Engineer: This site on Lymphocyte antigen 6D-like, from Cyprininae, mixes greasy side chains with threonines and charged groups. How does a nanobody cover the hydrophobic parts while satisfying the polar ones?

The target is MDLQISLFLLFVLFTAGHSFSCYECVSMTGSCSDQKVKTCPSGFSKCTSLTTVTQVGGINQKIKDCTPDCVNGSMNLGIVGTTSVCCNTDLCNVKDAPGIV

The starting nanobody is QVQLQESGGGLVQAGGSLRLSCAASEHTSSTFLLGWFRQAPGKEREFVAAIFVSDGSTYYADSVKGRFTISRDNAKRTQYLQMSSLKPEDTAVYYCAALHLYRGSRGPGAEAYWGQGTQVTVSS

Analyst: Every structure and outcome here is computed, not measured. Numbering is sequential along each chain. Each mutant alters the nanobody and is compared with the baseline, the best design so far.

Engineer: Can Phe32Lys with Gly109Tyr out-bind the starting design?

Analyst: No, it is predicted to fall far short. Phe32 in CDR1 rests on target Thr52 and Val80, while Gly109 in CDR3 grazes Leu50. The mutant has no reliable pose. Burying a charge or crowding the glycine's position could be responsible.

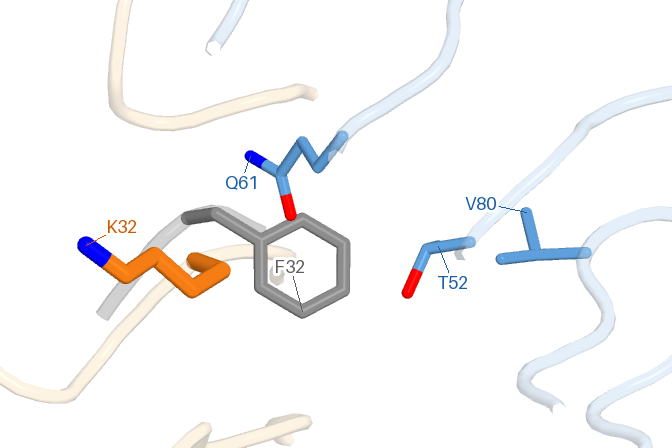
Phe32Lys near target Thr52, Gln61 and Val80, with the old side chain gray, the new orange and target residues blue. Dashes in these pictures mark polar contacts in a single prediction; the discussion ignores those that don't recur across predictions.

Engineer: Should I expect Pro108Ala to leave binding intact?

Analyst: Yes, predicted binding is about the same. This CDR3 proline packs against target Thr48, Ile63 and Asp65, whereas alanine only brushes Thr48, Ile63 and Thr67. The ring seems dispensable, but the baseline stays.

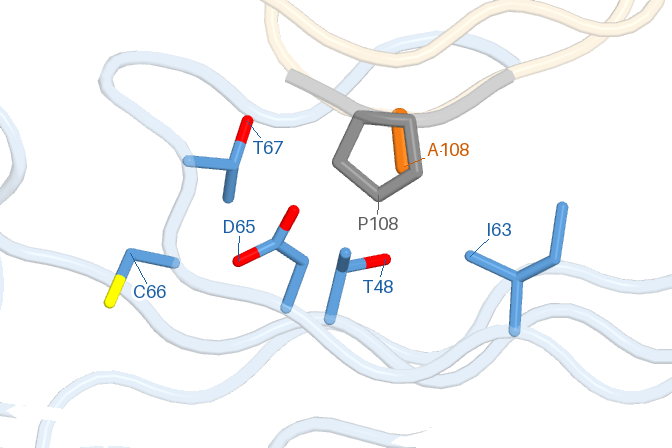
Pro108Ala near target Thr48, Ile63 and Asp65.

Engineer: Should I prioritize Tyr59Trp with Arg103Glu?

Analyst: No, predicted binding falls steeply. Tyr59 in CDR2 touches target Val56, and Arg103 in CDR3 forms salt bridges with Glu24 and Asp65. No dependable pose emerges. Those acids plausibly repel glutamate, though tryptophan may contribute.

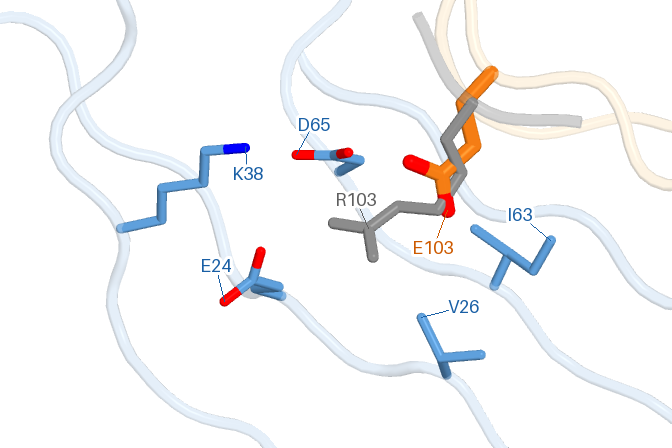
Arg103Glu, laid onto the earlier pose, near target Glu24, Lys38 and Asp65.

Engineer: Is the mutant with Leu33Phe, Leu101Thr and Pro108Ala a stronger binder?

Analyst: Yes, it is predicted to be stronger and becomes the baseline. In CDR1, Leu33 hardly reaches target Val80, but phenylalanine covers Leu77, Ile79 and Val80. In CDR3, Thr101 keeps leucine's contact with target Gln61, adds a hydrogen bond to it and touches Leu50. Pro108Ala alone was neutral, suggesting the gain involves one or both of the others.

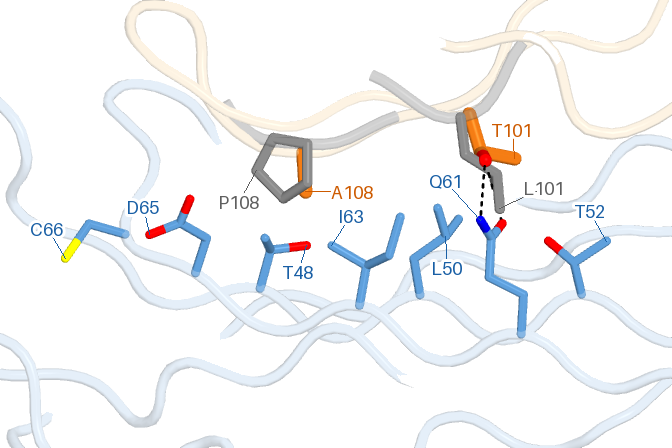
Pro108Ala and Leu101Thr near target Thr48, Leu50, Gln61 and Ile63.

Engineer: How does a mutant with Ser54Ile and Ser105Ile compare?

Analyst: It binds more tightly in the model, so both carry forward. Ile54 in CDR2 meets target Met28, as serine did, with a greasier surface. Ser105 in CDR3 skims target Phe44, whereas Ile105 lies against Pro68. Its backbone hydrogen-bonds to target Thr67, as do those of Gly104 and Gly107. The loop may sit better, but neither replacement can claim the credit.

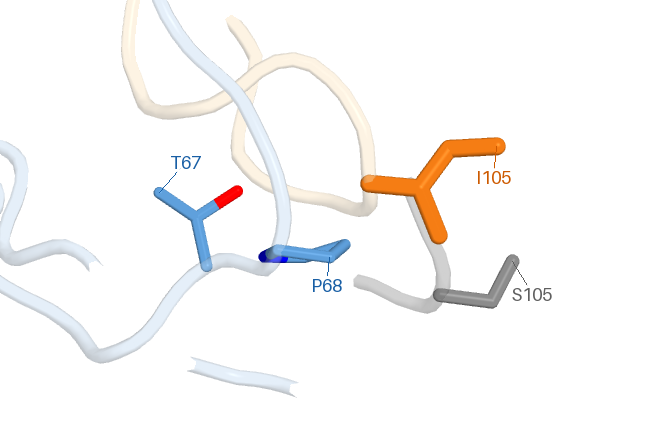
Ser105Ile near target Thr67 and Pro68, with the old binder laid onto the new pose.

Engineer: Can Arg103Gln out-bind this baseline?

Analyst: No, the prediction is a tie, so arginine stays. Glutamine gives up the salt bridges but hydrogen-bonds to target Asp65 and still packs on Val26 and Ile63. Positive charge is apparently optional here.

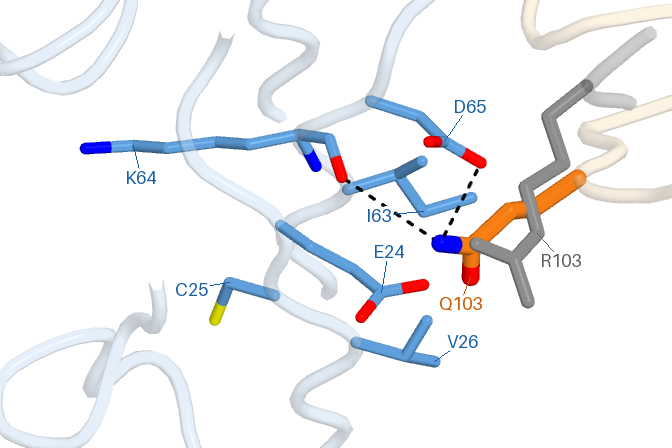
Arg103Gln near target Glu24, Val26, Ile63 and Asp65.

Engineer: Should I expect Gly107Tyr to change binding?

Analyst: No, it should leave it intact, and the baseline stands. This CDR3 glycine's backbone hydrogen-bonds to target Thr67 and Asp69. Tyrosine instead lies along Asp69, Cys70 and Val71, while the binder's Ala108 takes over the Asp69 backbone bond. The loop seems to trade comparable contacts.

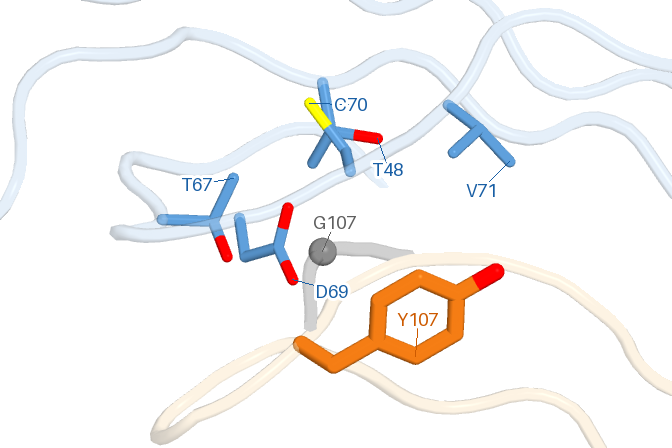
Gly107Tyr near target Thr67, Asp69, Cys70 and Val71.

Engineer: Is Phe52Ser worth prioritizing?

Analyst: No, computed binding drops sharply. Phe52 in CDR2 covers target Thr54, Val56 and Ile59, while serine makes no lasting contact. The binder's Phe32 also loses Thr54 and Val80, so the ring probably supports a wider hydrophobic cluster.

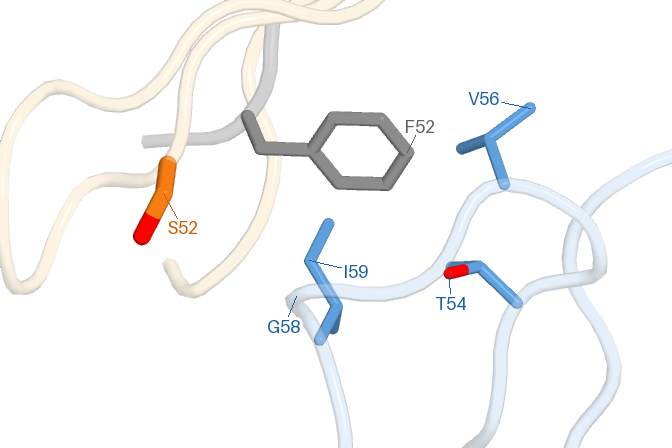
Phe52Ser near target Thr54, Val56 and Ile59.

Engineer: Do Phe32Ser, Phe52Tyr and Gly107Asp together make a stronger binder?

Analyst: No, a much weaker one is predicted, with no trustworthy pose. Serine removes the ring spanning target Thr52, Thr54, Ile59, Gln61 and Val80. Tyrosine brings a hydroxyl to a greasy patch, and aspartate puts an acid near target Asp69. Any could hurt.

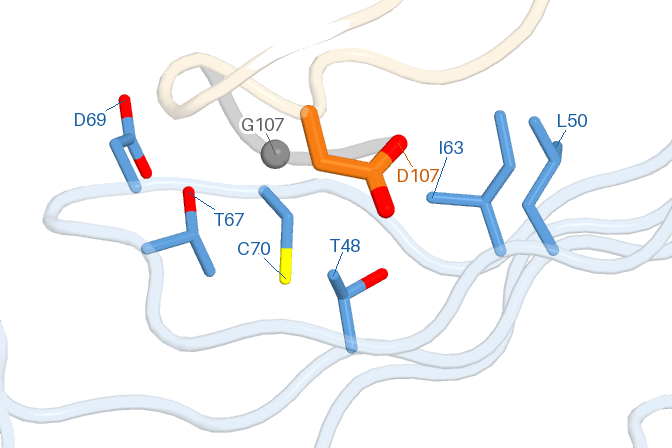
Gly107Asp near target Thr67, Asp69 and Cys70.

Engineer: Describe how the mutant with Phe33Ile, Ala50Met and Phe52Tyr binds.

Analyst: Far more weakly than the baseline, by prediction, and in a shifted pose. Residue 33 swaps target Ile79 for Val80. Met50 in CDR2 presses on Thr54 and Ile79, where alanine just grazed Ile79. Tyr52 keeps Ile59 and hydrogen-bonds to the target's Met28 backbone, but leaves Thr54 and Val56. The new contacts apparently cannot replace the old fit.

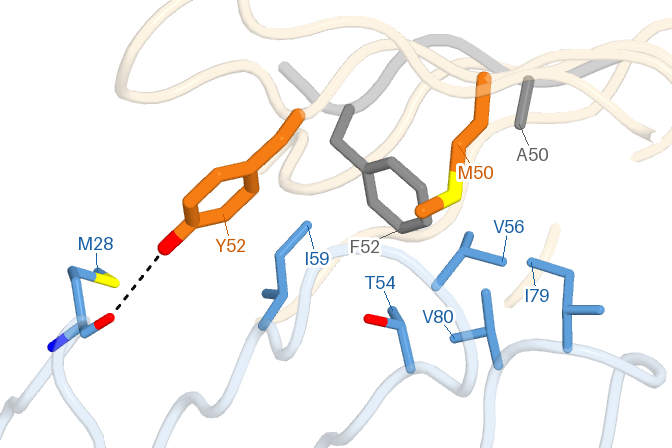
Phe52Tyr and Ala50Met near target Met28, Thr54, Val56, Ile59 and Ile79.

Engineer: Can Phe32His out-bind the baseline?

Analyst: No, it falls well short in the model. Histidine retains target Gln61 but loses Thr52, Thr54, Ile59 and Val80. Its smaller, polar ring seems ill suited to these methyl-rich side chains, consistent with the earlier mutants carrying lysine or serine here.

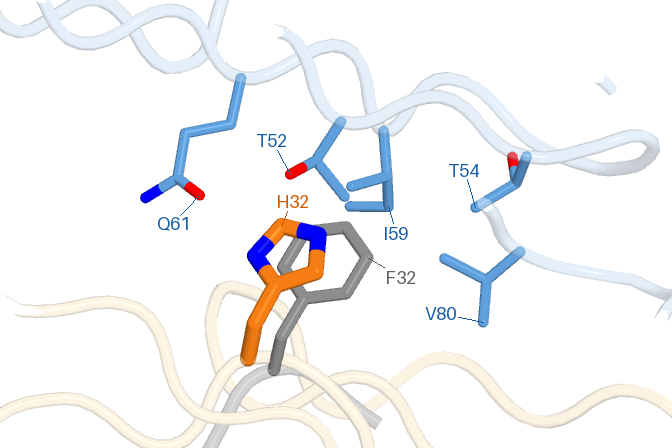
Phe32His near target Thr52, Thr54, Ile59, Gln61 and Val80.

Engineer: Would Arg103Lys leave binding intact or change it?

Analyst: Change it, much for the worse, the prediction says. Lysine keeps target Ile63 and the Asp65 salt bridge but loses Glu24 and Val26. Since neutral glutamine was tolerated, a flat hydrogen-bonding tip and contact with Val26 may matter more than charge.

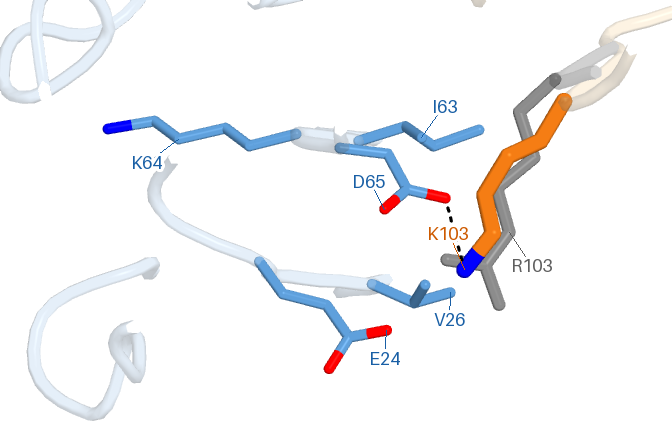
Arg103Lys near target Glu24, Val26, Ile63 and Asp65.

Engineer: Should I prioritize Leu99Gln?

Analyst: No, expected binding falls. Leu99 in CDR3 sits against target Met75 and Val80. Glutamine keeps both and hydrogen-bonds to Thr82, but that perhaps fails to repay stripping water from its amide.

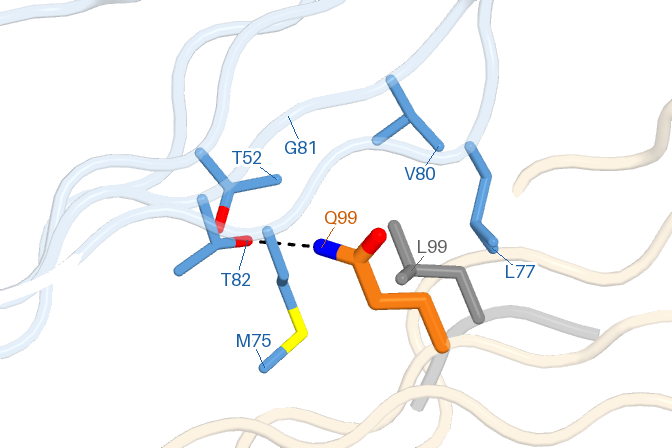
Leu99Gln near target Met75, Val80 and Thr82.

Engineer: Is Leu99Met with Gly107Arg a stronger binder?

Analyst: No, it is predicted to be weaker. Methionine keeps target Met75 and Val80 and adds Thr82. Arg107 touches Asp69 without glycine's backbone bonds, and the binder's Ile105 loses Thr67 and Pro68. Similar losses were tolerated with Gly107Tyr, so the contacts leave the cause unclear.

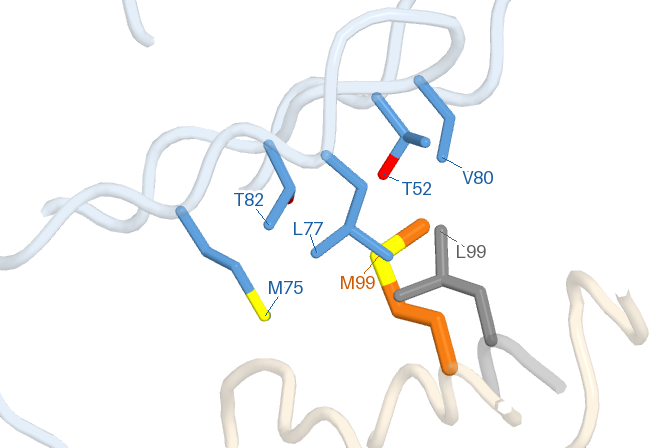
Leu99Met near target Met75, Val80 and Thr82.

Engineer: How does the Val53Pro mutant bind by comparison?

Analyst: More tightly, as modelled, and it becomes the baseline. Neither valine nor proline at this CDR2 position steadily touches the target. Elsewhere, the binder's Phe32 gains Met28, Phe33 gains Val80 and framework Phe37 gains Leu77, while some CDR3 contacts disappear. Proline may stiffen CDR2 in a useful shape, though the contacts cannot establish that.

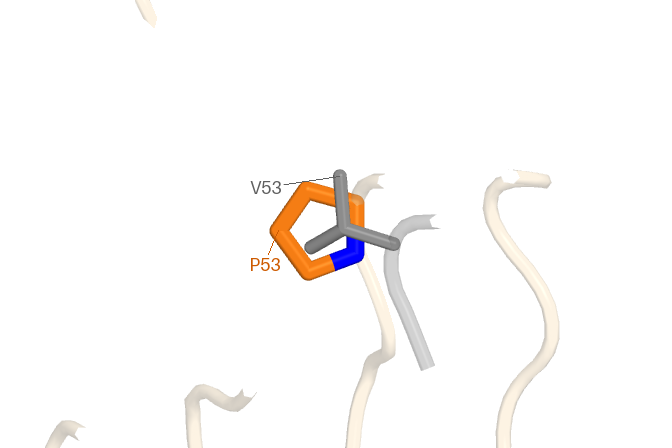
Val53Pro, with no target residue close enough to draw.

Engineer: Can Tyr59Phe, Tyr102Ser and Gly107Leu together out-bind the baseline?

Analyst: No, they are predicted to fall far behind. The pose shifts, and Phe59 meets target Thr54, Val56, Ile59 and Ile79, where tyrosine touched Val56 and Gly57. CDR3 residues 102 and 107 lose their light contacts, and the binder's Phe32 slides off Met28, Thr54 and Ile59 onto Leu50, Ile63 and Thr82. That displacement may be the cost, but no single replacement can be blamed.

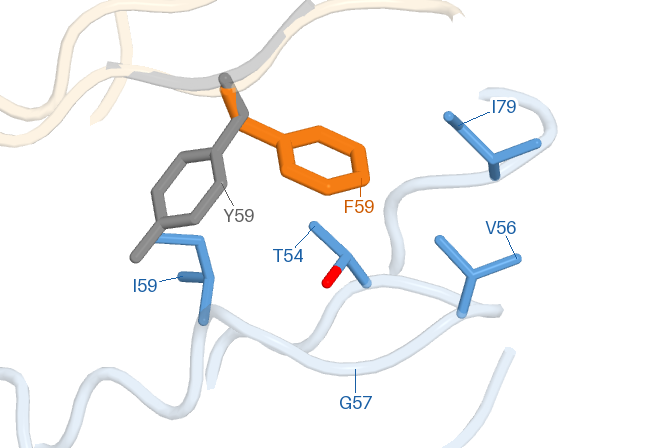
Tyr59Phe near target Thr54, Val56, Ile59 and Ile79, with the old binder laid onto the new pose.

Engineer: Should I expect Phe52Arg with Gly107Ser to change binding?

Analyst: Yes, the computed change is large and for the worse. Like tyrosine earlier, Arg52 keeps target Ile59 and hydrogen-bonds to the Met28 backbone while abandoning Thr54 and Val56. Ser107, like glycine, only skims Thr67 and Pro68. Losing phenylalanine is the likelier cause, given Phe52Ser.

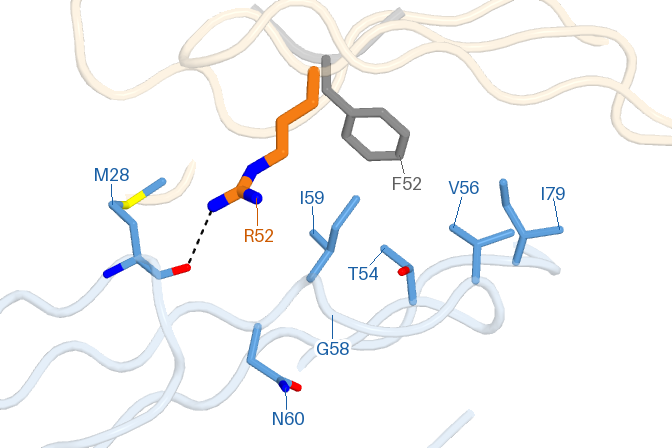
Phe52Arg near target Met28, Thr54, Val56 and Ile59.

Engineer: Which design comes out best overall?

Analyst: The one carrying Leu33Phe, Val53Pro, Ser54Ile, Leu101Thr, Ser105Ile and Pro108Ala. It has a confidently modelled interface and far better predicted binding than the start.

Its sequence is QVQLQESGGGLVQAGGSLRLSCAASEHTSSTFFLGWFRQAPGKEREFVAAIFPIDGSTYYADSVKGRFTISRDNAKRTQYLQMSSLKPEDTAVYYCAALHTYRGIRGAGAEAYWGQGTQVTVSS

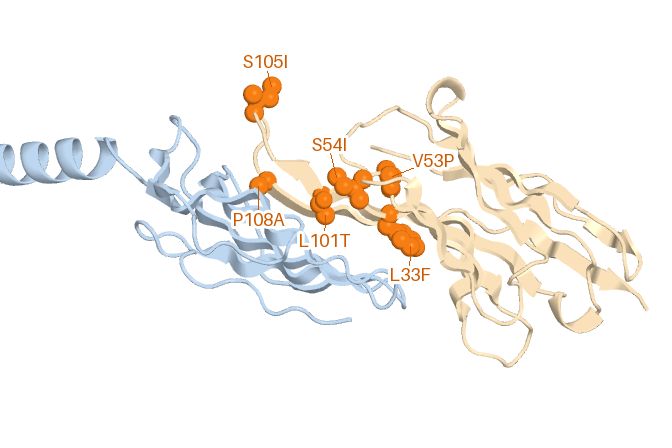
The final complex, with the target pale blue, the binder pale orange and side chains differing from the start as orange spheres.

Engineer: So what does this target want from a binder?

Analyst: The predictions favor hydrophobic cover, with Phe32 and Phe52 over the target's Thr52, Thr54, Val56, Ile59 and Val80. On the neighboring patch around Leu77, Ile79 and Val80, they favor the binder's Phe33 and Leu99, backed by framework aromatics. Proline at 53 appears to help indirectly. Ile54, Thr101 and Ile105 belong to improved designs, though their individual contributions are unresolved.

At binder position 103, arginine or glutamine suits target Asp65 and Val26, while lysine does not. Position 107 tolerates tyrosine, and 108 accepts proline or alanine. The predictions argue against polar or charged replacements at 32 and 52, glutamine at 99 and probably an acid at 103. An added hydrogen bond is a poor reason to give up a good hydrophobic fit.